# Designing a nanobody against a Campylobacter acetyltransferase

The target is UDP-4-amino-4,6-dideoxy-N-acetyl-beta-L-altrosamine N-acetyltransferase from Campylobacter coli.

Target sequence: MIKLKNFTELNSQEIELIFKWRNHPDINQFMKTKYIDFEEHLRFLKKLHQDSSKKYFLVFQDEQIIGVIDFVNITTKSCEFGLYAKPNLKGVGQILMNEIIKYAFENLKVNHFTIYDEDKDFYHICLKQSDCKALPS

Starting nanobody, numbered sequentially: EVKLVESGGGLVQPGGSLRLSCAASGSGFFLPIMGWYRQTPGKQRDLVADIIFELQTKYGDSVKGRFTISRDNTKNTVYLQMNSLKPEDTAVYYCYGRPVGGKRYWGQGTQVTVSS

A model of the two together, with the target as the first chain:
Amino acid sequence: MIKLKNFTELNSQEIELIFKWRNHPDINQFMKTKYIDFEEHLRFLKKLHQDSSKKYFLVFQDEQIIGVIDFVNITTKSCEFGLYAKPNLKGVGQILMNEIIKYAFENLKVNHFTIYDEDKDFYHICLKQSDCKALPS
Amino acid sequence: EVKLVESGGGLVQPGGSLRLSCAASGSGFFLPIMGWYRQTPGKQRDLVADIIFELQTKYGDSVKGRFTISRDNTKNTVYLQMNSLKPEDTAVYYCYGRPVGGKRYWGQGTQVTVSS
């Protein structure tokens, strides 16, 4: 059973856990800011309560924490997404990605993902193939 | 760290077929975007095909209709079925993978030679 826990509802132990994961080398290499201190982490979590364009979730499988999924720049039609697994955990990437697709389609009701290229261009990744033909390049 | 390992290259006659495979290994991440580029000497790498999870595929114009990309997410493996091969398809084929918002990861390449 997969359960999503919003970062706005984390307890203190979970806040500490995701702080350590956020600064873990396997994870922070993908972050704009490689290292954060705990005060920055708490400010980020506090801002999430007020920011409807972002949603972050701790992911549980059978009551075991397996990773994090997130959505940013949420609009009525699109969002960006991110994910990372619990450090040293293997084989959960597909599970995390399936939950991203499910939440984006069913809860956010968007029809495509947007991803930045290294050259700062946008990709549009459609949840349905027909949606790609209507999107700007 | 993430490591990409290609296989399946070789020498083939014009009109023949090859199937390339690329397995991704590592922990801590999943590569939603995987695909293939190719390079001939003295030129930049060109997109052959990529696949985004199981939602979207993209092909270079010169291979559309002849090549098919697919993936098996349970094995973190991407495949390129290359049919109706031409001498112009001769190149080093590089597997590629990309996390969201991160850098591209490249395999070491596998040679494909199409010659009579």

All structures and outcomes here are computed predictions, unverified by experiment.

## 1. F29Y

Problem: The binder's Phe29, in CDR1, rests against target Phe30. What does F29Y do?

Solution: Predicted binding is essentially unchanged, so the starting nanobody remains the working design. Tyrosine keeps the contact, and its hydroxyl finds no partner.

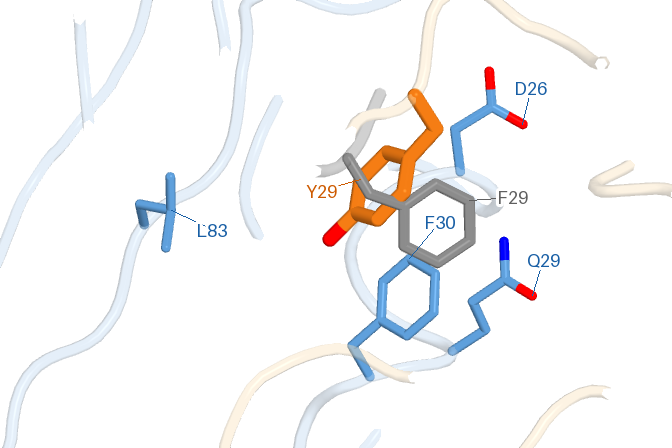
F29Y near target Gln29 and Phe30, with the old side chain gray, the new one orange and target residues blue. In every panel, a dashed line is a polar contact in that particular model; the discussion ignores those that don't recur across predictions.

## 2. F30H/F53L/K58H

Problem: The binder's own Phe30 touches target Gly93 and Met97. In CDR2, Phe53 meets the same helix at Gln94, Met97 and Ile101, while Lys58 grazes target Tyr123. How does F30H/F53L/K58H fare?

Solution: It is predicted to weaken binding and is dropped. The model cannot place this mutant reliably, so any explanation, such as lost hydrophobic packing, is tentative.

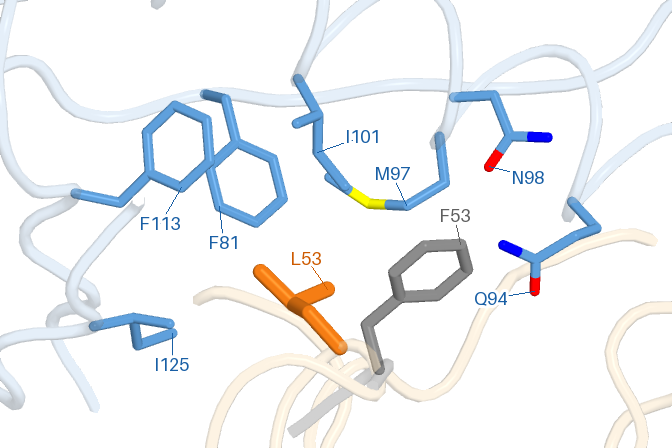
F53L near target Gln94, Met97 and Ile101.

## 3. Q56E

Problem: CDR2's Gln56 hydrogen-bonds to the backbone of target His124 and touches Ile125. What follows from Q56E?

Solution: Predicted binding stays about level, and the working design stands. Glutamate only brushes that strand, suggesting the hydrogen bond is dispensable.

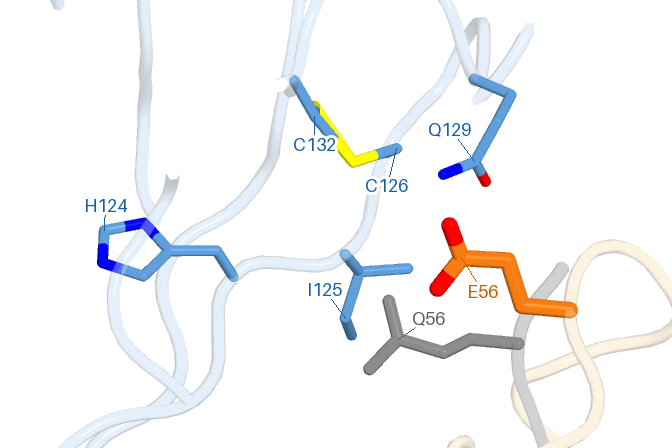
Q56E beside target His124, Ile125 and Cys126.

## 4. Q56E/K58R/G101R

Problem: Binder Gln56 contacts target His124 and Ile125, Lys58 skims Tyr123, and CDR3's Gly101 has no steady partner. What about Q56E/K58R/G101R?

Solution: Predicted binding is improved, making this the working design. Glu56 lies against target Ile125, and Arg58 packs and hydrogen-bonds with Tyr123. Arg101 forms a salt bridge with target Asp70 and a hydrogen bond to the Phe81 backbone. Since Q56E alone was neutral, one or both arginines probably supply the gain.

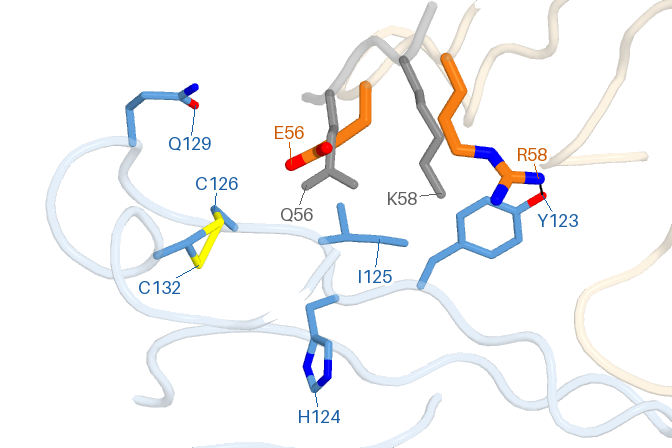
Q56E/K58R near target Tyr123, His124 and Ile125.

## 5. F29Y

Problem: Binder Phe29 still leans on target Phe30. How does F29Y behave in this background?

Solution: The calculation again shows no clear preference, and phenylalanine stays. Either ring makes the same contact.

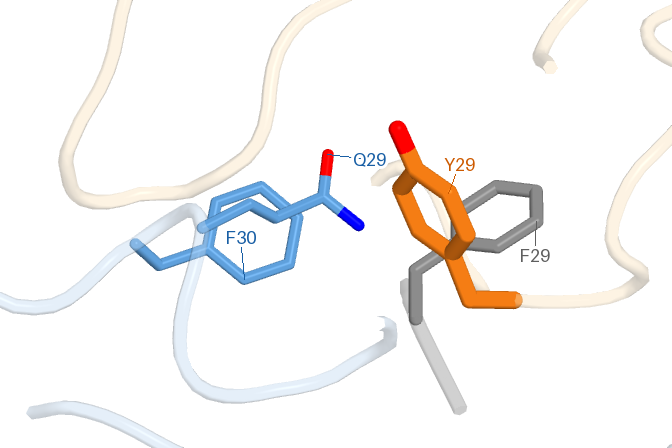
F29Y beside target Gln29 and Phe30.

## 6. L55P/R101K/G102D

Problem: CDR2's Leu55 covers target Ile101 and Ile125. Binder Arg101 holds Asp70 and the Phe81 backbone, while Gly102 grazes target Phe30 and Glu118. What does L55P/R101K/G102D bring?

Solution: Predicted binding is sharply reduced, and the mutant is discarded. Pro55 loses the hydrophobic contacts, and Lys101 keeps the salt bridge without the backbone bond. Asp102 sits near target Asp117, possibly adding repulsion. Any of these could contribute.

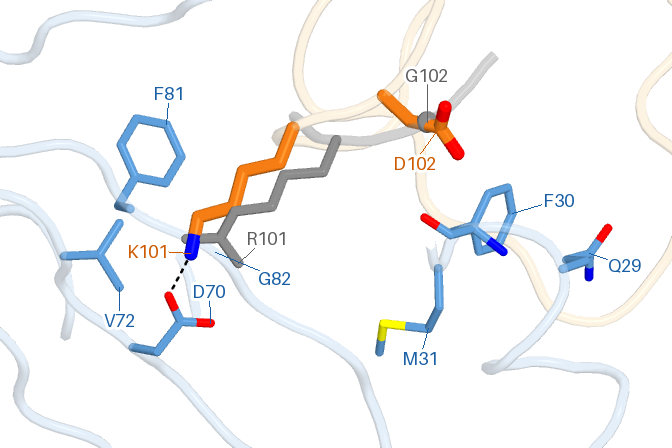
R101K/G102D near target Phe30, Asp70 and Phe81.

## 7. I52V/R58K/R101N

Problem: CDR2's Ile52 touches target Tyr123 and Ile125, Arg58 bonds to Tyr123, and Arg101 to Asp70 and Phe81. Does I52V/R58K/R101N help or hurt?

Solution: It is expected to hurt, so the working design stays. Val52 loses target Tyr123, Lys58 touches that ring without a hydrogen bond, and Asn101 gives up both of arginine's interactions. Shorter reach and lost charge are plausible causes.

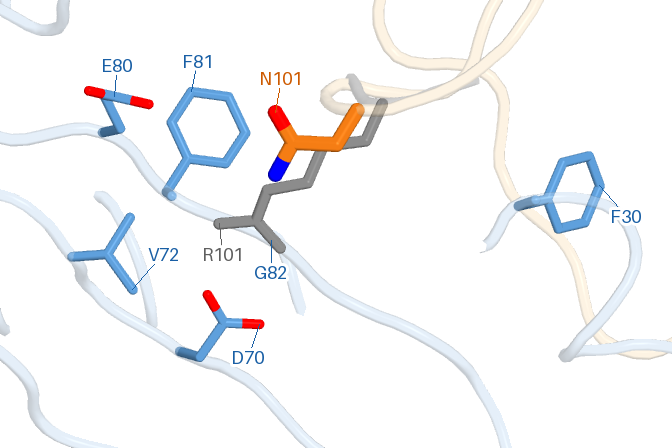
R101N near target Phe30, Asp70 and Phe81.

## 8. F29Y/P32L/R98Q

Problem: Binder Phe29 touches target Phe30, while CDR1's Pro32 has no lasting contact. CDR3's Arg98 bonds to the backbone of target Tyr116 and rests on Asp117. What happens with F29Y/P32L/R98Q?

Solution: The mutant is predicted to bind more tightly, and all three changes carry forward. Tyr29 keeps its contact and Gln98 retains the backbone bond. Leu32 reaches target Phe81, Met97 and Ile115. Filling this hydrophobic patch is a likely benefit, though P32L is not tested alone.

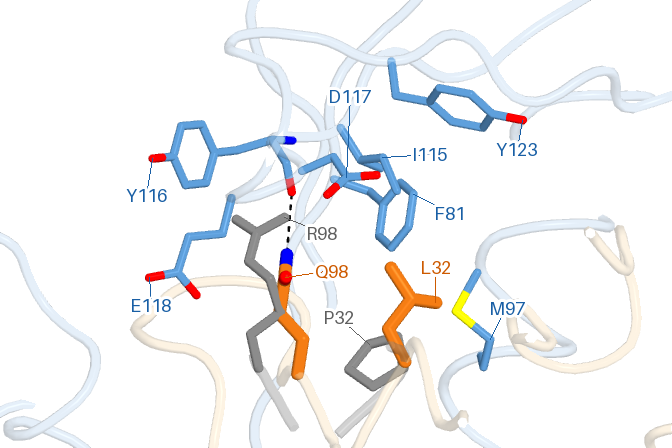
P32L/R98Q near target Phe81, Met97, Ile115 and Tyr116.

## 9. G102L

Problem: Binder Gly102 now has no consistent contact with the target. What does G102L do?

Solution: The change is predicted to strengthen binding and joins the working design. Leucine settles against target Phe30, probably burying nonpolar surface that glycine leaves open. Binder Tyr29 also gains packing and a hydrogen bond with target Gln29.

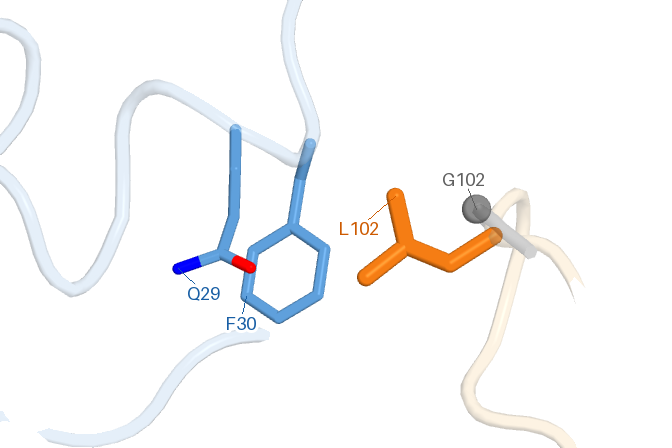
G102L beside target Gln29 and Phe30.

## 10. F30S/R58M/K103R

Problem: Binder Phe30 lies on target Leu83, Gly93 and Met97. Arg58 now pairs with target Asp117 and touches Tyr123, close to the like-charged Lys120. CDR3's Lys103 grazes Glu118. How is F30S/R58M/K103R judged?

Solution: It is strongly disfavored by the calculation and is dropped. Ser30 only skims target Gly93, Met58 has no steady partner, and Arg103 remains peripheral. The lost ring packing and salt bridge are the likely costs.

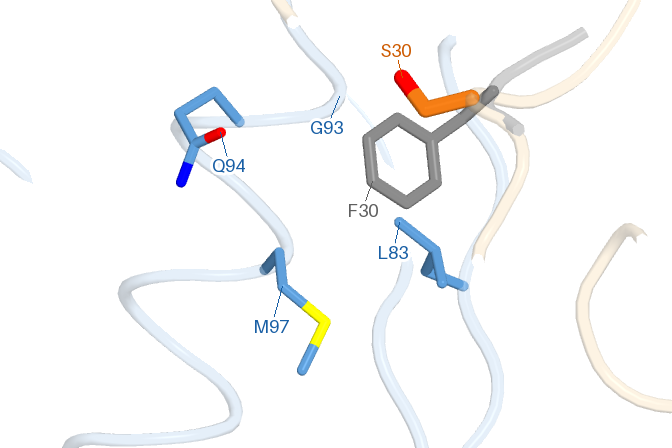
F30S near target Leu83, Gly93 and Met97.

## 11. F30Y/F53L/R101K

Problem: Binder Phe30 covers target Leu83, Gly93 and Met97, Phe53 spans Gln94, Met97, Asn98 and Ile101, and Arg101 grips Asp70 and Phe81. What is the effect of F30Y/F53L/R101K?

Solution: This mutant is predicted to bind far more weakly and is set aside. Tyr30 trades target Gly93 for Gln94, Leu53 shifts toward Phe113 and Ile125, and Lys101 again lacks the backbone bond. Together, these conservative changes may spoil a close fit.

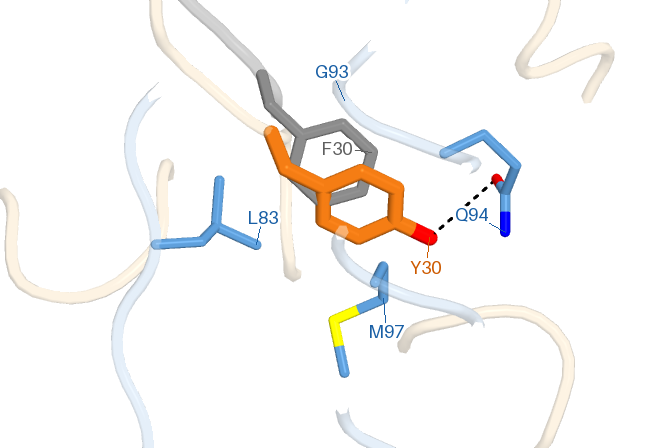
F30Y near target Leu83, Gly93, Gln94 and Met97.

## 12. F53Y/L55R/R104S

Problem: Binder Phe53 lines the target's Gln94–Ile101 helix, and Leu55 touches Ile101, Phe113 and Ile125. CDR3's Arg104 forms salt bridges with target Asp117 and Asp119 and a backbone bond to Glu118. How does F53Y/L55R/R104S do?

Solution: Predicted binding falls steeply, so nothing carries forward. No reliable pose emerges, but adding charge to a hydrophobic patch and removing it from an acidic loop could both be costly.

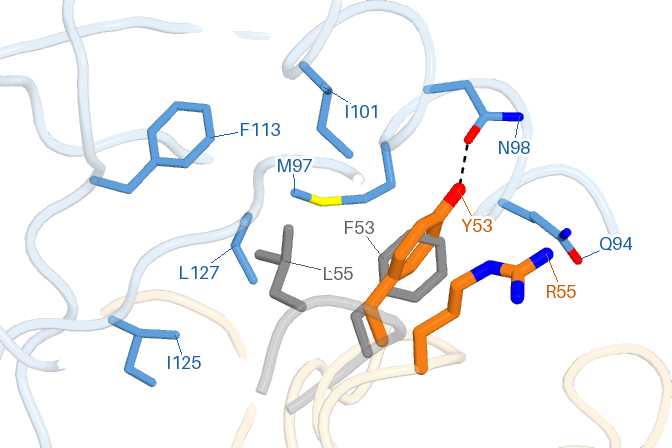
F53Y/L55R near target Met97, Ile101, Phe113 and Ile125.

## 13. E56G/Q98R/L102G

Problem: Binder Glu56 now hydrogen-bonds to target Tyr123, Gln98 to the backbones of Tyr116 and Glu118, and Leu102 rests on target Phe30. What comes of E56G/Q98R/L102G?

Solution: The calculation disfavors it, and the working design holds. Gly56 loses contact, Arg98 bonds only to Tyr116, and Gly102 hardly reaches the target. Undoing G102L probably explains part of the loss.

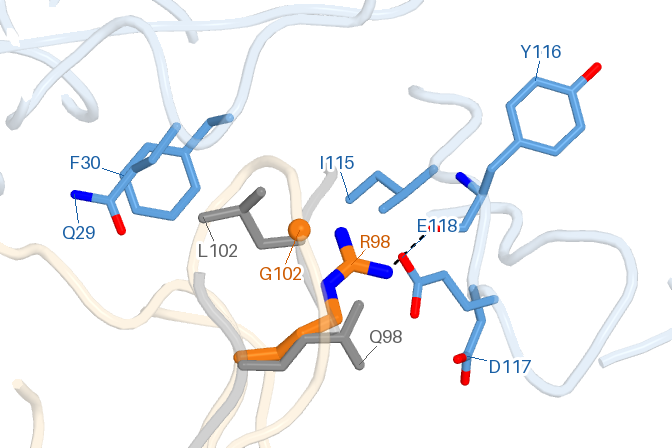
Q98R/L102G near target Phe30, Tyr116 and Glu118.

## 14. R101S

Problem: Binder Arg101 links target Asp70 and the Phe81 backbone. What does R101S do on its own?

Solution: Predicted binding is reduced, so arginine stays. Serine, short and uncharged, makes no steady contact. This single change supports a real role for arginine in the model.

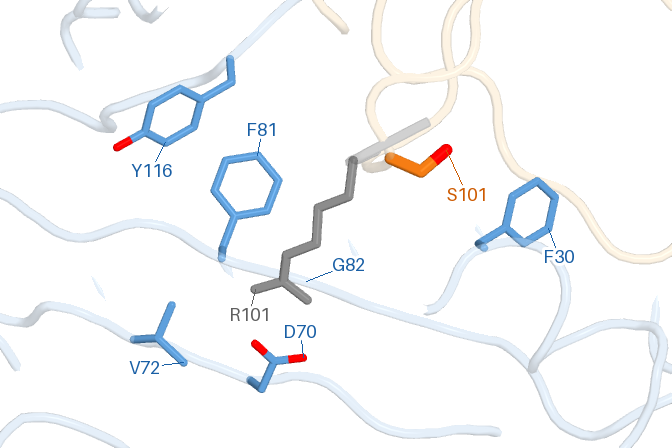
R101S near target Asp70 and Phe81.

## 15. F30M/L55W/R58M

Problem: Binder Phe30 contacts target Leu83, Gly93 and Met97, Leu55 meets Ile101, Phe113 and Ile125, and Arg58 engages Asp117 and Tyr123. Where does F30M/L55W/R58M lead?

Solution: It is expected to hurt binding and is not kept. Met30 preserves its partners, and Trp55 adds target Phe81, Met97 and Ile115. Met58 loses the salt bridge and touches only Lys120. Binder Ile52 also loses target Ile115, so tryptophan may be crowding its neighbor.

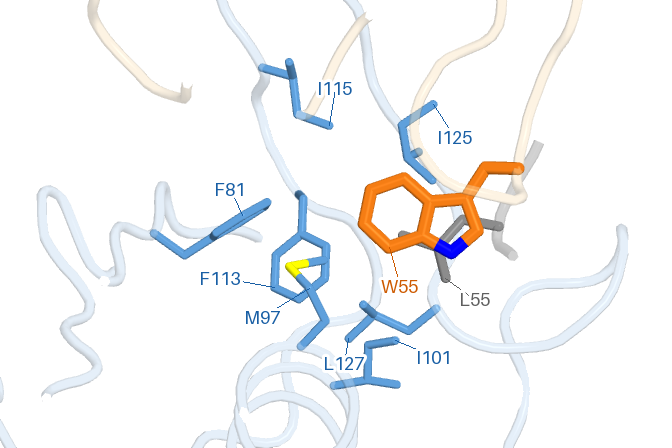
L55W among target Phe81, Ile101, Phe113, Ile115 and Ile125.

## What this target wants

The best design is mutant 9, carrying F29Y/P32L/Q56E/K58R/R98Q/G101R/G102L. It is predicted to bind far more tightly than the start, with a confidently modelled interface.

Final sequence: EVKLVESGGGLVQPGGSLRLSCAASGSGYFLLIMGWYRQTPGKQRDLVADIIFELETRYGDSVKGRFTISRDNTKNTVYLQMNSLKPEDTAVYYCYGQPVRLKRYWGQGTQVTVSS

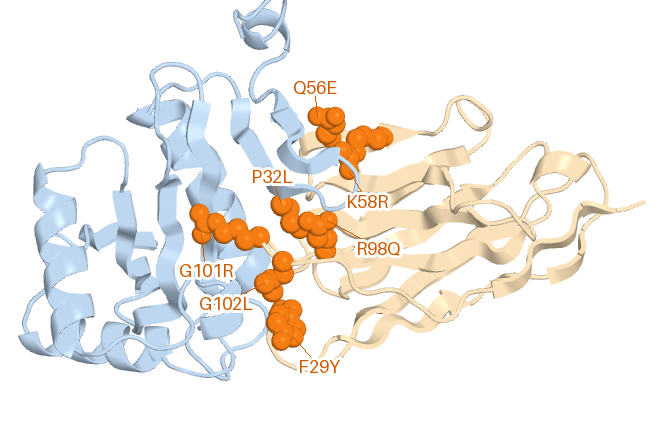
The final complex, with the target pale blue, the binder pale orange and side chains that differ from the start as orange spheres.

The predictions favor a hydrophobic center. Binder Phe30 and Phe53 cover the target helix around Met97, while Leu32, Ile52 and Leu55 meet strand residues including Phe81, Phe113, Ile115 and Ile125. Leu102 adds nonpolar contact with target Phe30.

Around this center, they favor arginines facing acids: binder Arg101 at target Asp70, Arg58 at Asp117, and Arg104 at Asp117 and Asp119. Binder Gln98 supplies backbone hydrogen bonds, while position 29 accepts phenylalanine or tyrosine and position 56 glutamine or glutamate.

The calculations advise against shrinking the hydrophobic side chains, making them polar, enlarging Leu55 to tryptophan or replacing those arginines, even with lysine. The evidence is clearest for binder positions 101 and 102, where changes are tested singly, and the other warnings rest on combined changes.